The surface this binder covers is mixed: a greasy stretch of helix, an acidic corner beside it, and a strand-and-loop edge where exposed backbone sits among charged side chains. The target is a winged helix-turn-helix domain-containing protein from Rhodococcus, and the binder is a small helical protein. Every structure and every ranking below is a computer model's prediction; nothing here was observed in an experiment.

Target: MSTIVAIGAKSEFLRYLHESLGDLGHTLVLSAPGENARRAVAAQHPEVILLDWMSVDRAAMGQLEQLRAWTEAPVVVLSDDDEVSAMVMAFDHGAYDYMIKPCAIDELAARVRAAQRRRAPRRTCSHVVETASFSVDLGTRSVTKNGREVRLTATEWKLLEVLIRQRGVTVSWRTLLCAVWGPTYANEVHYVRIYLHRLRQKLERDPYRPRHLLTQSRRGYRFEL

Starting binder: MSRRRRRLRRDLRLLTEYLKRNGYTLDEAFAWFRGRFFPYNSRLAGLYPDVLRIIRRVFSRDR

In the starting model, the binder's first helix lays L8, L12, L14 and L15 over the target's V84, M87, V88 and F91. Y18 reaches F91 and D92. On the second helix, W32 packs on M87, F91 and R111 and hydrogen-bonds to D97, while R36 pairs with E107. Y24, in the loop between these helices, hydrogen-bonds to D97 and R111.

The first variant combines L to I at position 15, E to D at 28, R to D at 36 and L to V at 44. It is predicted to be severely damaging, and the model can't settle on how it would dock, so there are no new contacts to read. In the best design so far, R36 pairs with the target's E107. D36 would put a negative charge there instead, which probably hurts, though the other three swaps could contribute. The starting design stays.

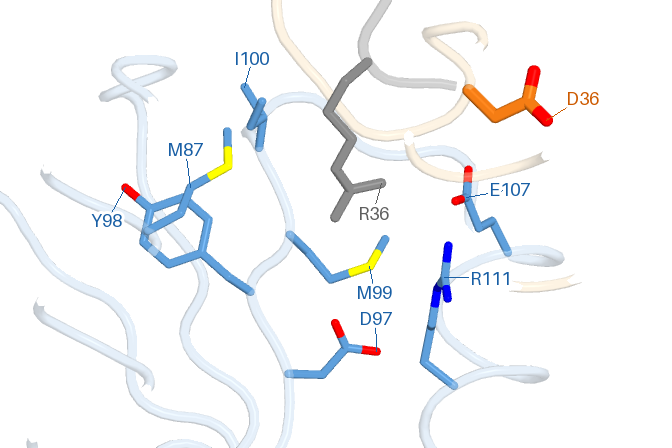
Close-up of R to D at binder position 36, laid onto the earlier design's pose, with the old side chain gray, the new one orange, and target residues M87, D97, Y98, M99, I100, E107 and R111 blue. Throughout, dashed lines are the polar contacts of just the one model drawn; a bond that most other predictions lack is treated as absent in the text.

Next come L to Q at 14, L to I at 15, R to A at 21 and Y to F at 24, all on the starting design. This variant is a better predicted binder and becomes the best design so far. I15 keeps M87, V88 and F91 but gives up V84; Q14 only grazes V88, where L14 packed. F24 trades hydrogen bonds to D97 and R111 for packing on Y96 and D97. R21 had no steady contact, and neither does A21. The contacts don't show which swap helps.

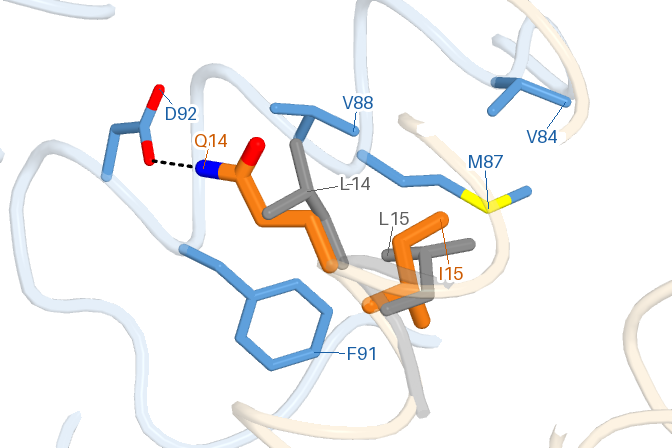
Close-up of L to I at binder position 15 and L to Q at 14, with target residues V84, M87, V88, F91 and D92.

Now try L to P at 8, Q to M at 14, N to P at 41 and R to F at 43. The variant ranks far lower in the prediction, with no trustworthy docked arrangement, and is dropped. Position 8 sits in the first helix and packs on V84. Proline fits poorly inside helices, so P8 is a likely part of the trouble. F43 also lacks the charge that R43 uses to pair with E83, and P41 lacks the side-chain amide that N41 uses to bond to D82's backbone.

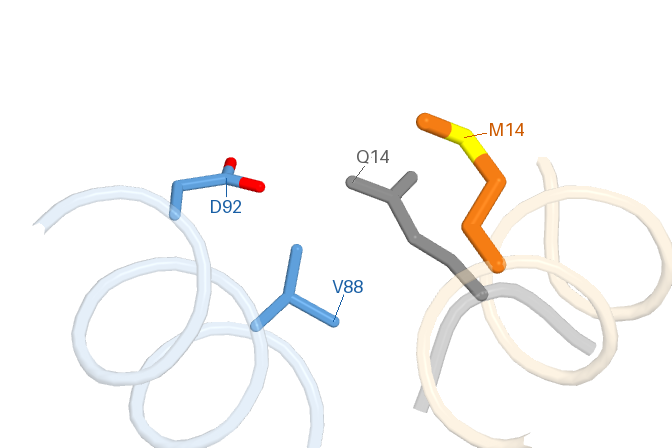
Close-up of Q to M at binder position 14, laid onto the earlier design's pose, with target residues V88 and D92.

A smaller variant follows: D to E at 11 and T to V at 16, both in the first helix. It is predicted to be advantageous, and both swaps carry forward. D11 packs on V84 and V88; E11 keeps both and adds S85. The longer side chain plausibly explains that extra contact. Position 16 has no steady target contact before or after, so its share is unknown.

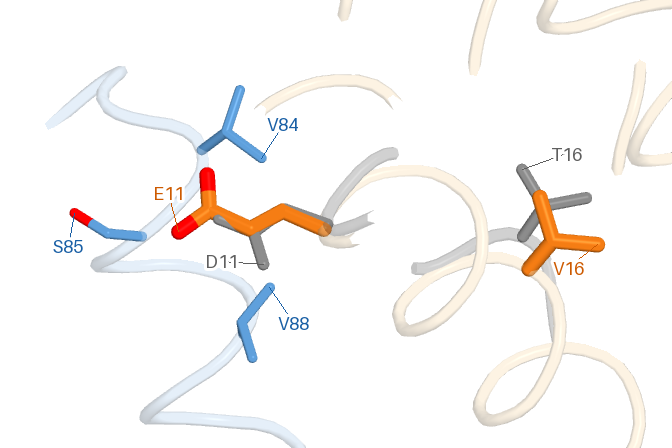
Close-up of D to E at binder position 11 and T to V at 16, with target residues V84, S85 and V88.

Y to A at 18 is then paired with N to G at 41. The result is a poorer predicted binder, so the best design so far stands. Y18 packs on F91 and D92 and hydrogen-bonds to D92; A18 keeps only F91. N41's side chain bonds to D82's backbone, and G41 makes no steady contact. Both swaps remove polar groups that were in use, a plausible reason for the drop, but this variant can't apportion the blame.

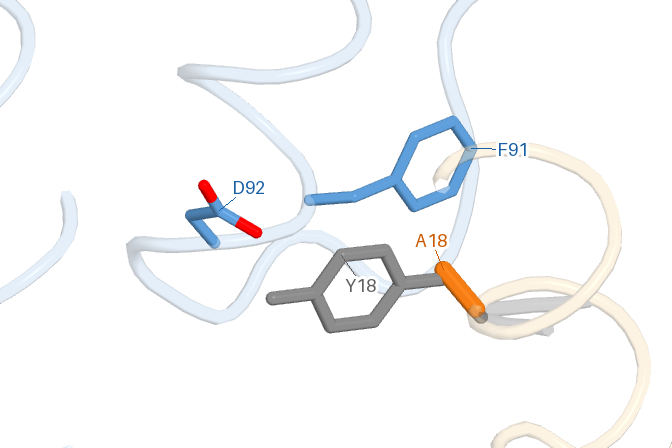
Close-up of Y to A at binder position 18, with target residues F91 and D92.

What about two positions that don't touch the target: R to A at 3 and V to A at 51? Together they are predicted to be damaging, and neither is kept. The one contact that goes missing is L12 on V84, at a position nobody would call mutated here. The contacts don't really explain the result.

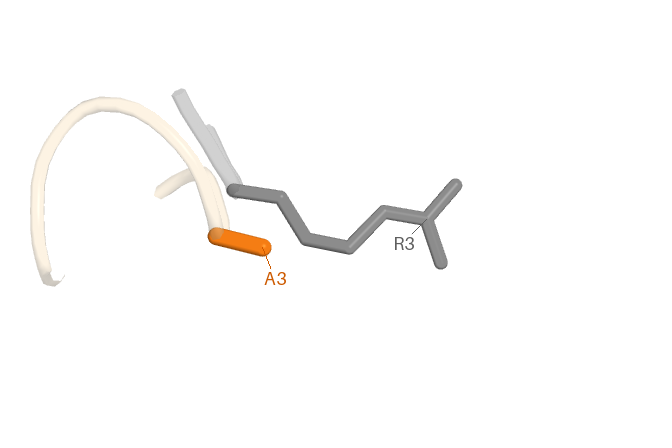
Close-up of R to A at binder position 3, with no target residue close enough to be drawn.

Y to A at 18 returns, now with L to H at 44. This time the pair is predicted to be tolerated, ranking about level with the best design so far, which is kept. A18 again loses D92 and holds F91, and H44 grazes V84 just as L44 did. R43 gains a salt bridge with D82, while R36 loses its one with D97. Those charge contacts may roughly offset each other. Losing Y18's polar contact is evidently not always costly in the model.

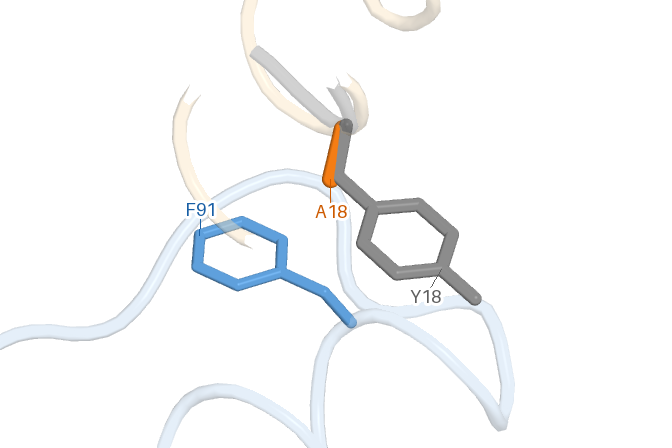
Close-up of Y to A at binder position 18, the old binder laid onto the new pose, with target residue F91.

The next variant has E to K at 11, Y to E at 18, T to F at 25 and Y to W at 40. It ranks far lower in the prediction, without a dependable pose, and is set aside. Y18 sits against D92, so E18 would bring negative charge to negative charge, a likely problem. Y40 packs on I100 and bonds to P102's backbone, a job W40 may not repeat. Nothing separates the four swaps.

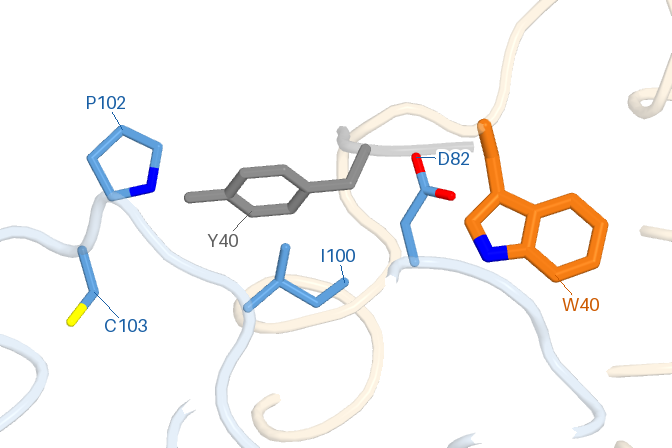
Close-up of Y to W at binder position 40, laid onto the earlier design's pose, with target residues D82, I100, P102 and C103.

L to K at 8, Y to P at 18, R to N at 36 and L to V at 44 come together next. The prediction is severely damaging, again with no reliable docking, and the best design so far is unchanged. By now R36 forms salt bridges with D97 and E107, and N36 has no charge to do that. K8 would also place a charge where L8 packs on V84, and P18 falls within a helix. Any of these could matter.

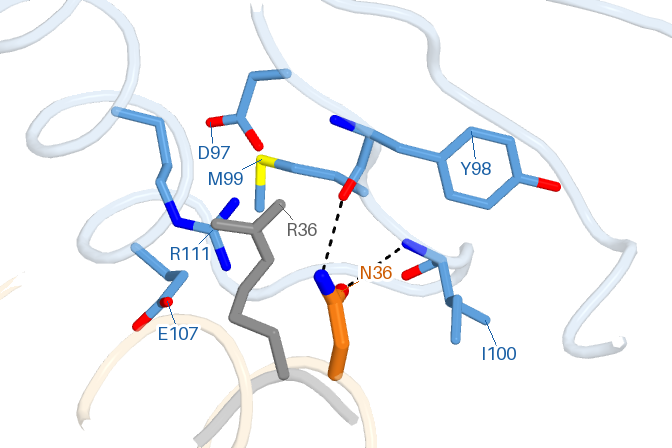
Close-up of R to N at binder position 36, with target residues D97, Y98, M99, I100, E107 and R111.

Y to A at 18, F to Y at 24, F to V at 37 and L to Y at 44 form the next variant. It is a far poorer predicted binder and isn't carried forward. There are gains: Y24 hydrogen-bonds to D97, and Y44 bonds to E83 and to V84's backbone. But the binder shifts, L8 loses V84, Y40 loses P102, and the smaller V37 keeps M87 but not V84. Lost hydrophobic cover probably outweighs the new polar contacts.

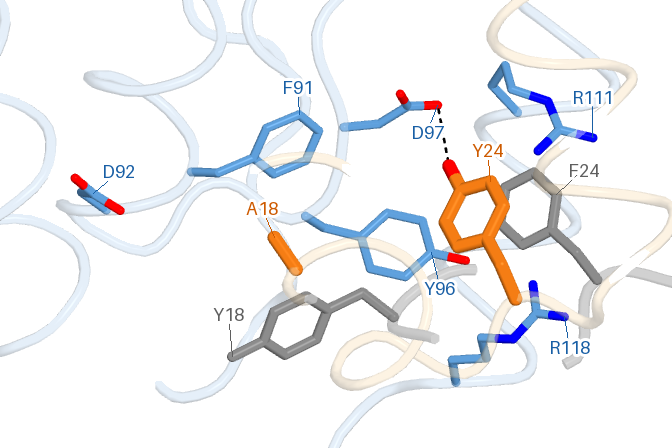
Close-up of F to Y at binder position 24 and Y to A at 18, with target residues F91, D92, Y96, D97, R111 and R118.

Then Q to G at 14 with K to R at 20. This variant ranks far lower in the prediction, so Q14 and K20 stay. Q14 now packs on V88, and G14, having no side chain to offer, touches nothing steadily. Glycine also tends to loosen helices, which may add to the cost. Position 20 has no steady contact either way.

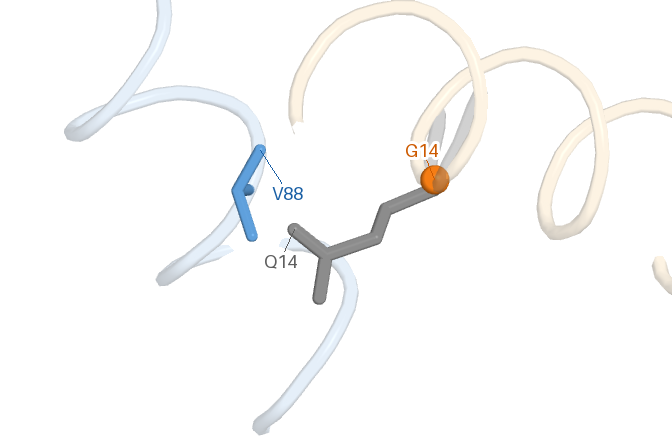
Close-up of Q to G at binder position 14, with target residue V88.

L to V at 19 and N to S at 41 are tested together. They are predicted to be strongly damaging, and the best design so far holds. L19 packs on F91, which the shorter V19 only brushes. S41 loses N41's bond to D82's backbone. F24 and N22 also lose contacts, so the harm probably spreads beyond the swapped positions.

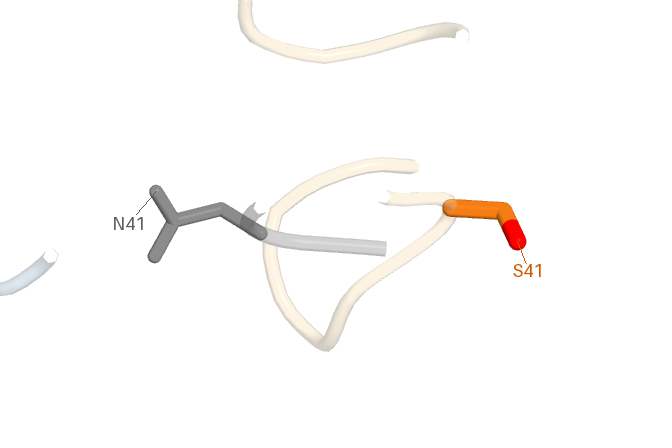
Close-up of N to S at binder position 41, the old binder laid onto the new pose, with no target residue close enough to be drawn.

Next, L to Y at 12 and Q to L at 14. The variant is a poorer predicted binder and is not kept. Y12 still packs on V84 and L14 on V88, so the local contacts survive. The whole binder moves, though, and R36 loses its salt bridge with D97. The bulkier tyrosine may be forcing that shift.

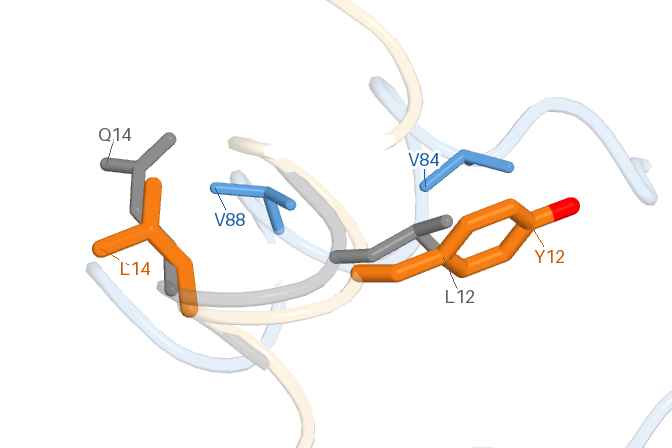
Close-up of Q to L at binder position 14 and L to Y at 12, with target residues V84 and V88.

K to R at 20, N to D at 22, E to N at 28 and Y to E at 40 make up another variant. It ranks far lower in the prediction, its docking is unresolved, and it is discarded. In the best design so far, N22 bonds to the backbone of A95 and Y96, E28 pairs with R117, and Y40 packs on I100. N28 can't form that salt bridge, and E40 would set a charge against I100, so several losses may add up.

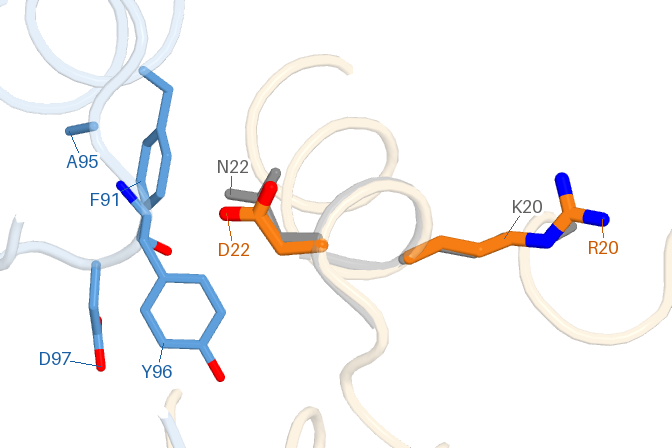
Close-up of N to D at binder position 22 and K to R at 20, laid onto the earlier design's pose, with target residues F91, A95, Y96 and D97.

L to A at 8, Q to L at 14, R to K at 36 and L to N at 44 follow. The set is predicted to be damaging, though not drastically, and is left behind. A8 is too small to keep V84. K36 retains its positive charge and the D97 salt bridge but loses the one with E107. L14 still packs on V88, and N44 grazes V84 as before. The lost contacts at 8 and 36 are the likelier causes.

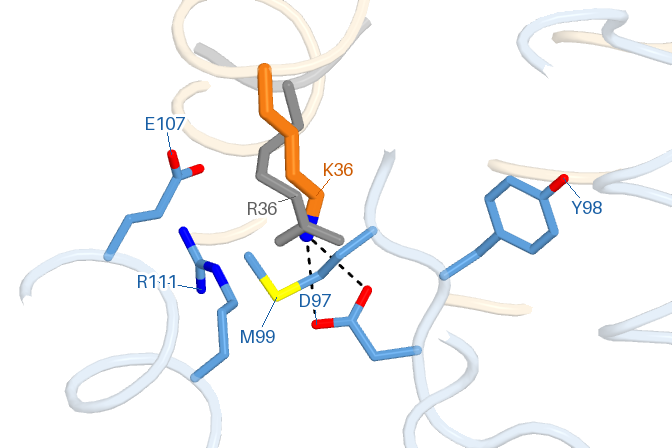
Close-up of R to K at binder position 36, with target residues D97, Y98, M99, E107 and R111.

Now L to Y at 12, Q to N at 14, I to L at 15 and F to L at 37. This is a far poorer predicted binder, and the best design so far remains. L15 regains V84 while holding M87, V88 and F91, yet N14 loses V88, L37 loses V84 and M87, and the pose moves. Losing the aromatic ring at 37 plausibly contributes, but the swaps can't be untangled.

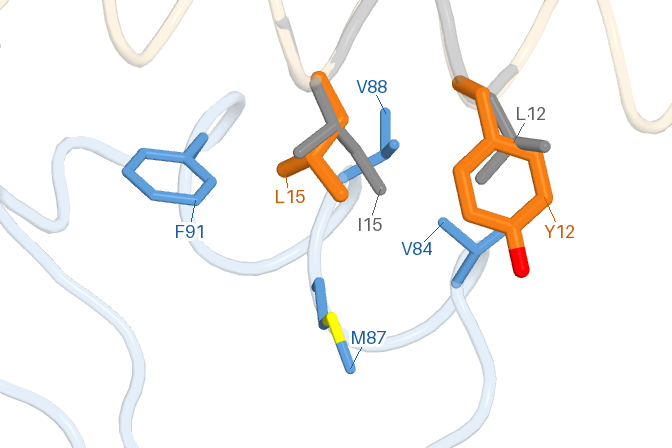
Close-up of I to L at binder position 15 and L to Y at 12, the old binder laid onto the new pose, with target residues V84, M87, V88 and F91.

The last variant pairs L to R at 19 with R to Q at 36. It is predicted to be highly damaging and is rejected. R19 gains a salt bridge with D97 but gives up F91 and sits near R111, another positive charge. Q36 bonds to I100's backbone but, being neutral, loses its salt bridges with D97 and E107. The new polar contacts apparently don't make up for that.

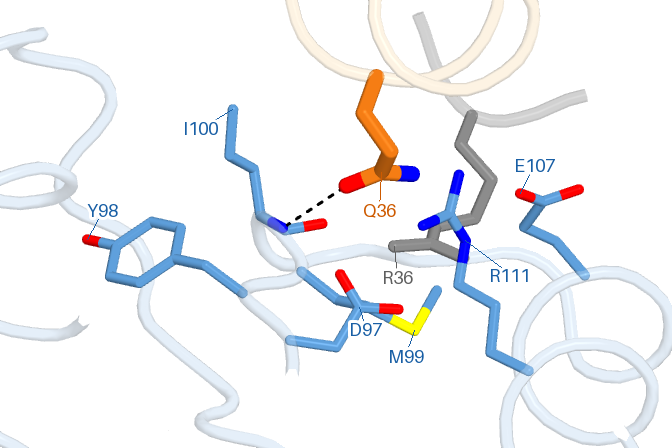
Close-up of R to Q at binder position 36, with target residues D97, Y98, M99, I100, E107 and R111.

So the overall best is the design with E11, Q14, I15, V16, A21 and F24. It ranks far above the starting design in the prediction, and its modelled interface is confident.

Final binder: MSRRRRRLRRELRQIVEYLKANGFTLDEAFAWFRGRFFPYNSRLAGLYPDVLRIIRRVFSRDR

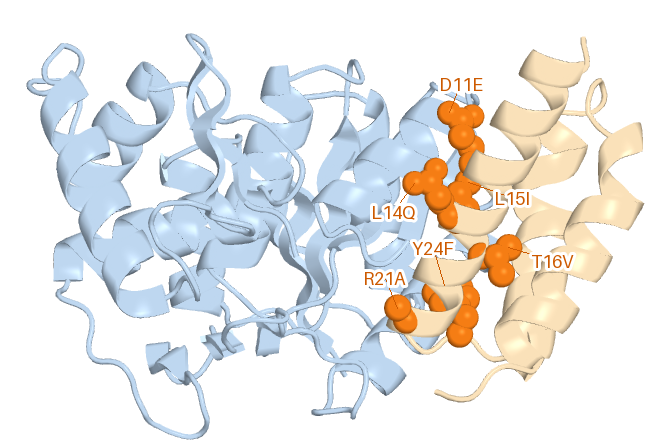
The whole final complex, with the target pale blue, the binder pale orange, and the side chains that differ from the start shown as orange spheres.

What do the predictions favor against this target? Along the first helix, keep hydrophobic side chains facing V84, M87, V88 and F91: L at 8, 12 and 19, and I at 15. Avoid proline or charge at 8, and a shortened or charged side chain at 19. Position 14 does best here as Q; G and N lose V88, while L keeps it but appears only in lower-ranked company after the early gain. E at 11 suits the V84, S85 and V88 patch.

On the second helix, R36 looks central: it needs positive charge for D97 and E107, and even K ranks lower, though never tested alone. F37 wants its large ring over V84 and M87, and Y40 offers both packing on I100 and a bond to P102's backbone. W32, never swapped, covers F91 and bonds to D97. N22 and N41 supply side-chain bonds to target backbone, and every replacement tried there sits in a lower-ranked variant. F24 looks preferable to Y, with the same caution about mixed swaps. Y18 is more forgiving: A can be tolerated, but negative charge beside D92 is best avoided. Finally, don't assume that positions without contacts are free to change; R3 and V51 suggest otherwise.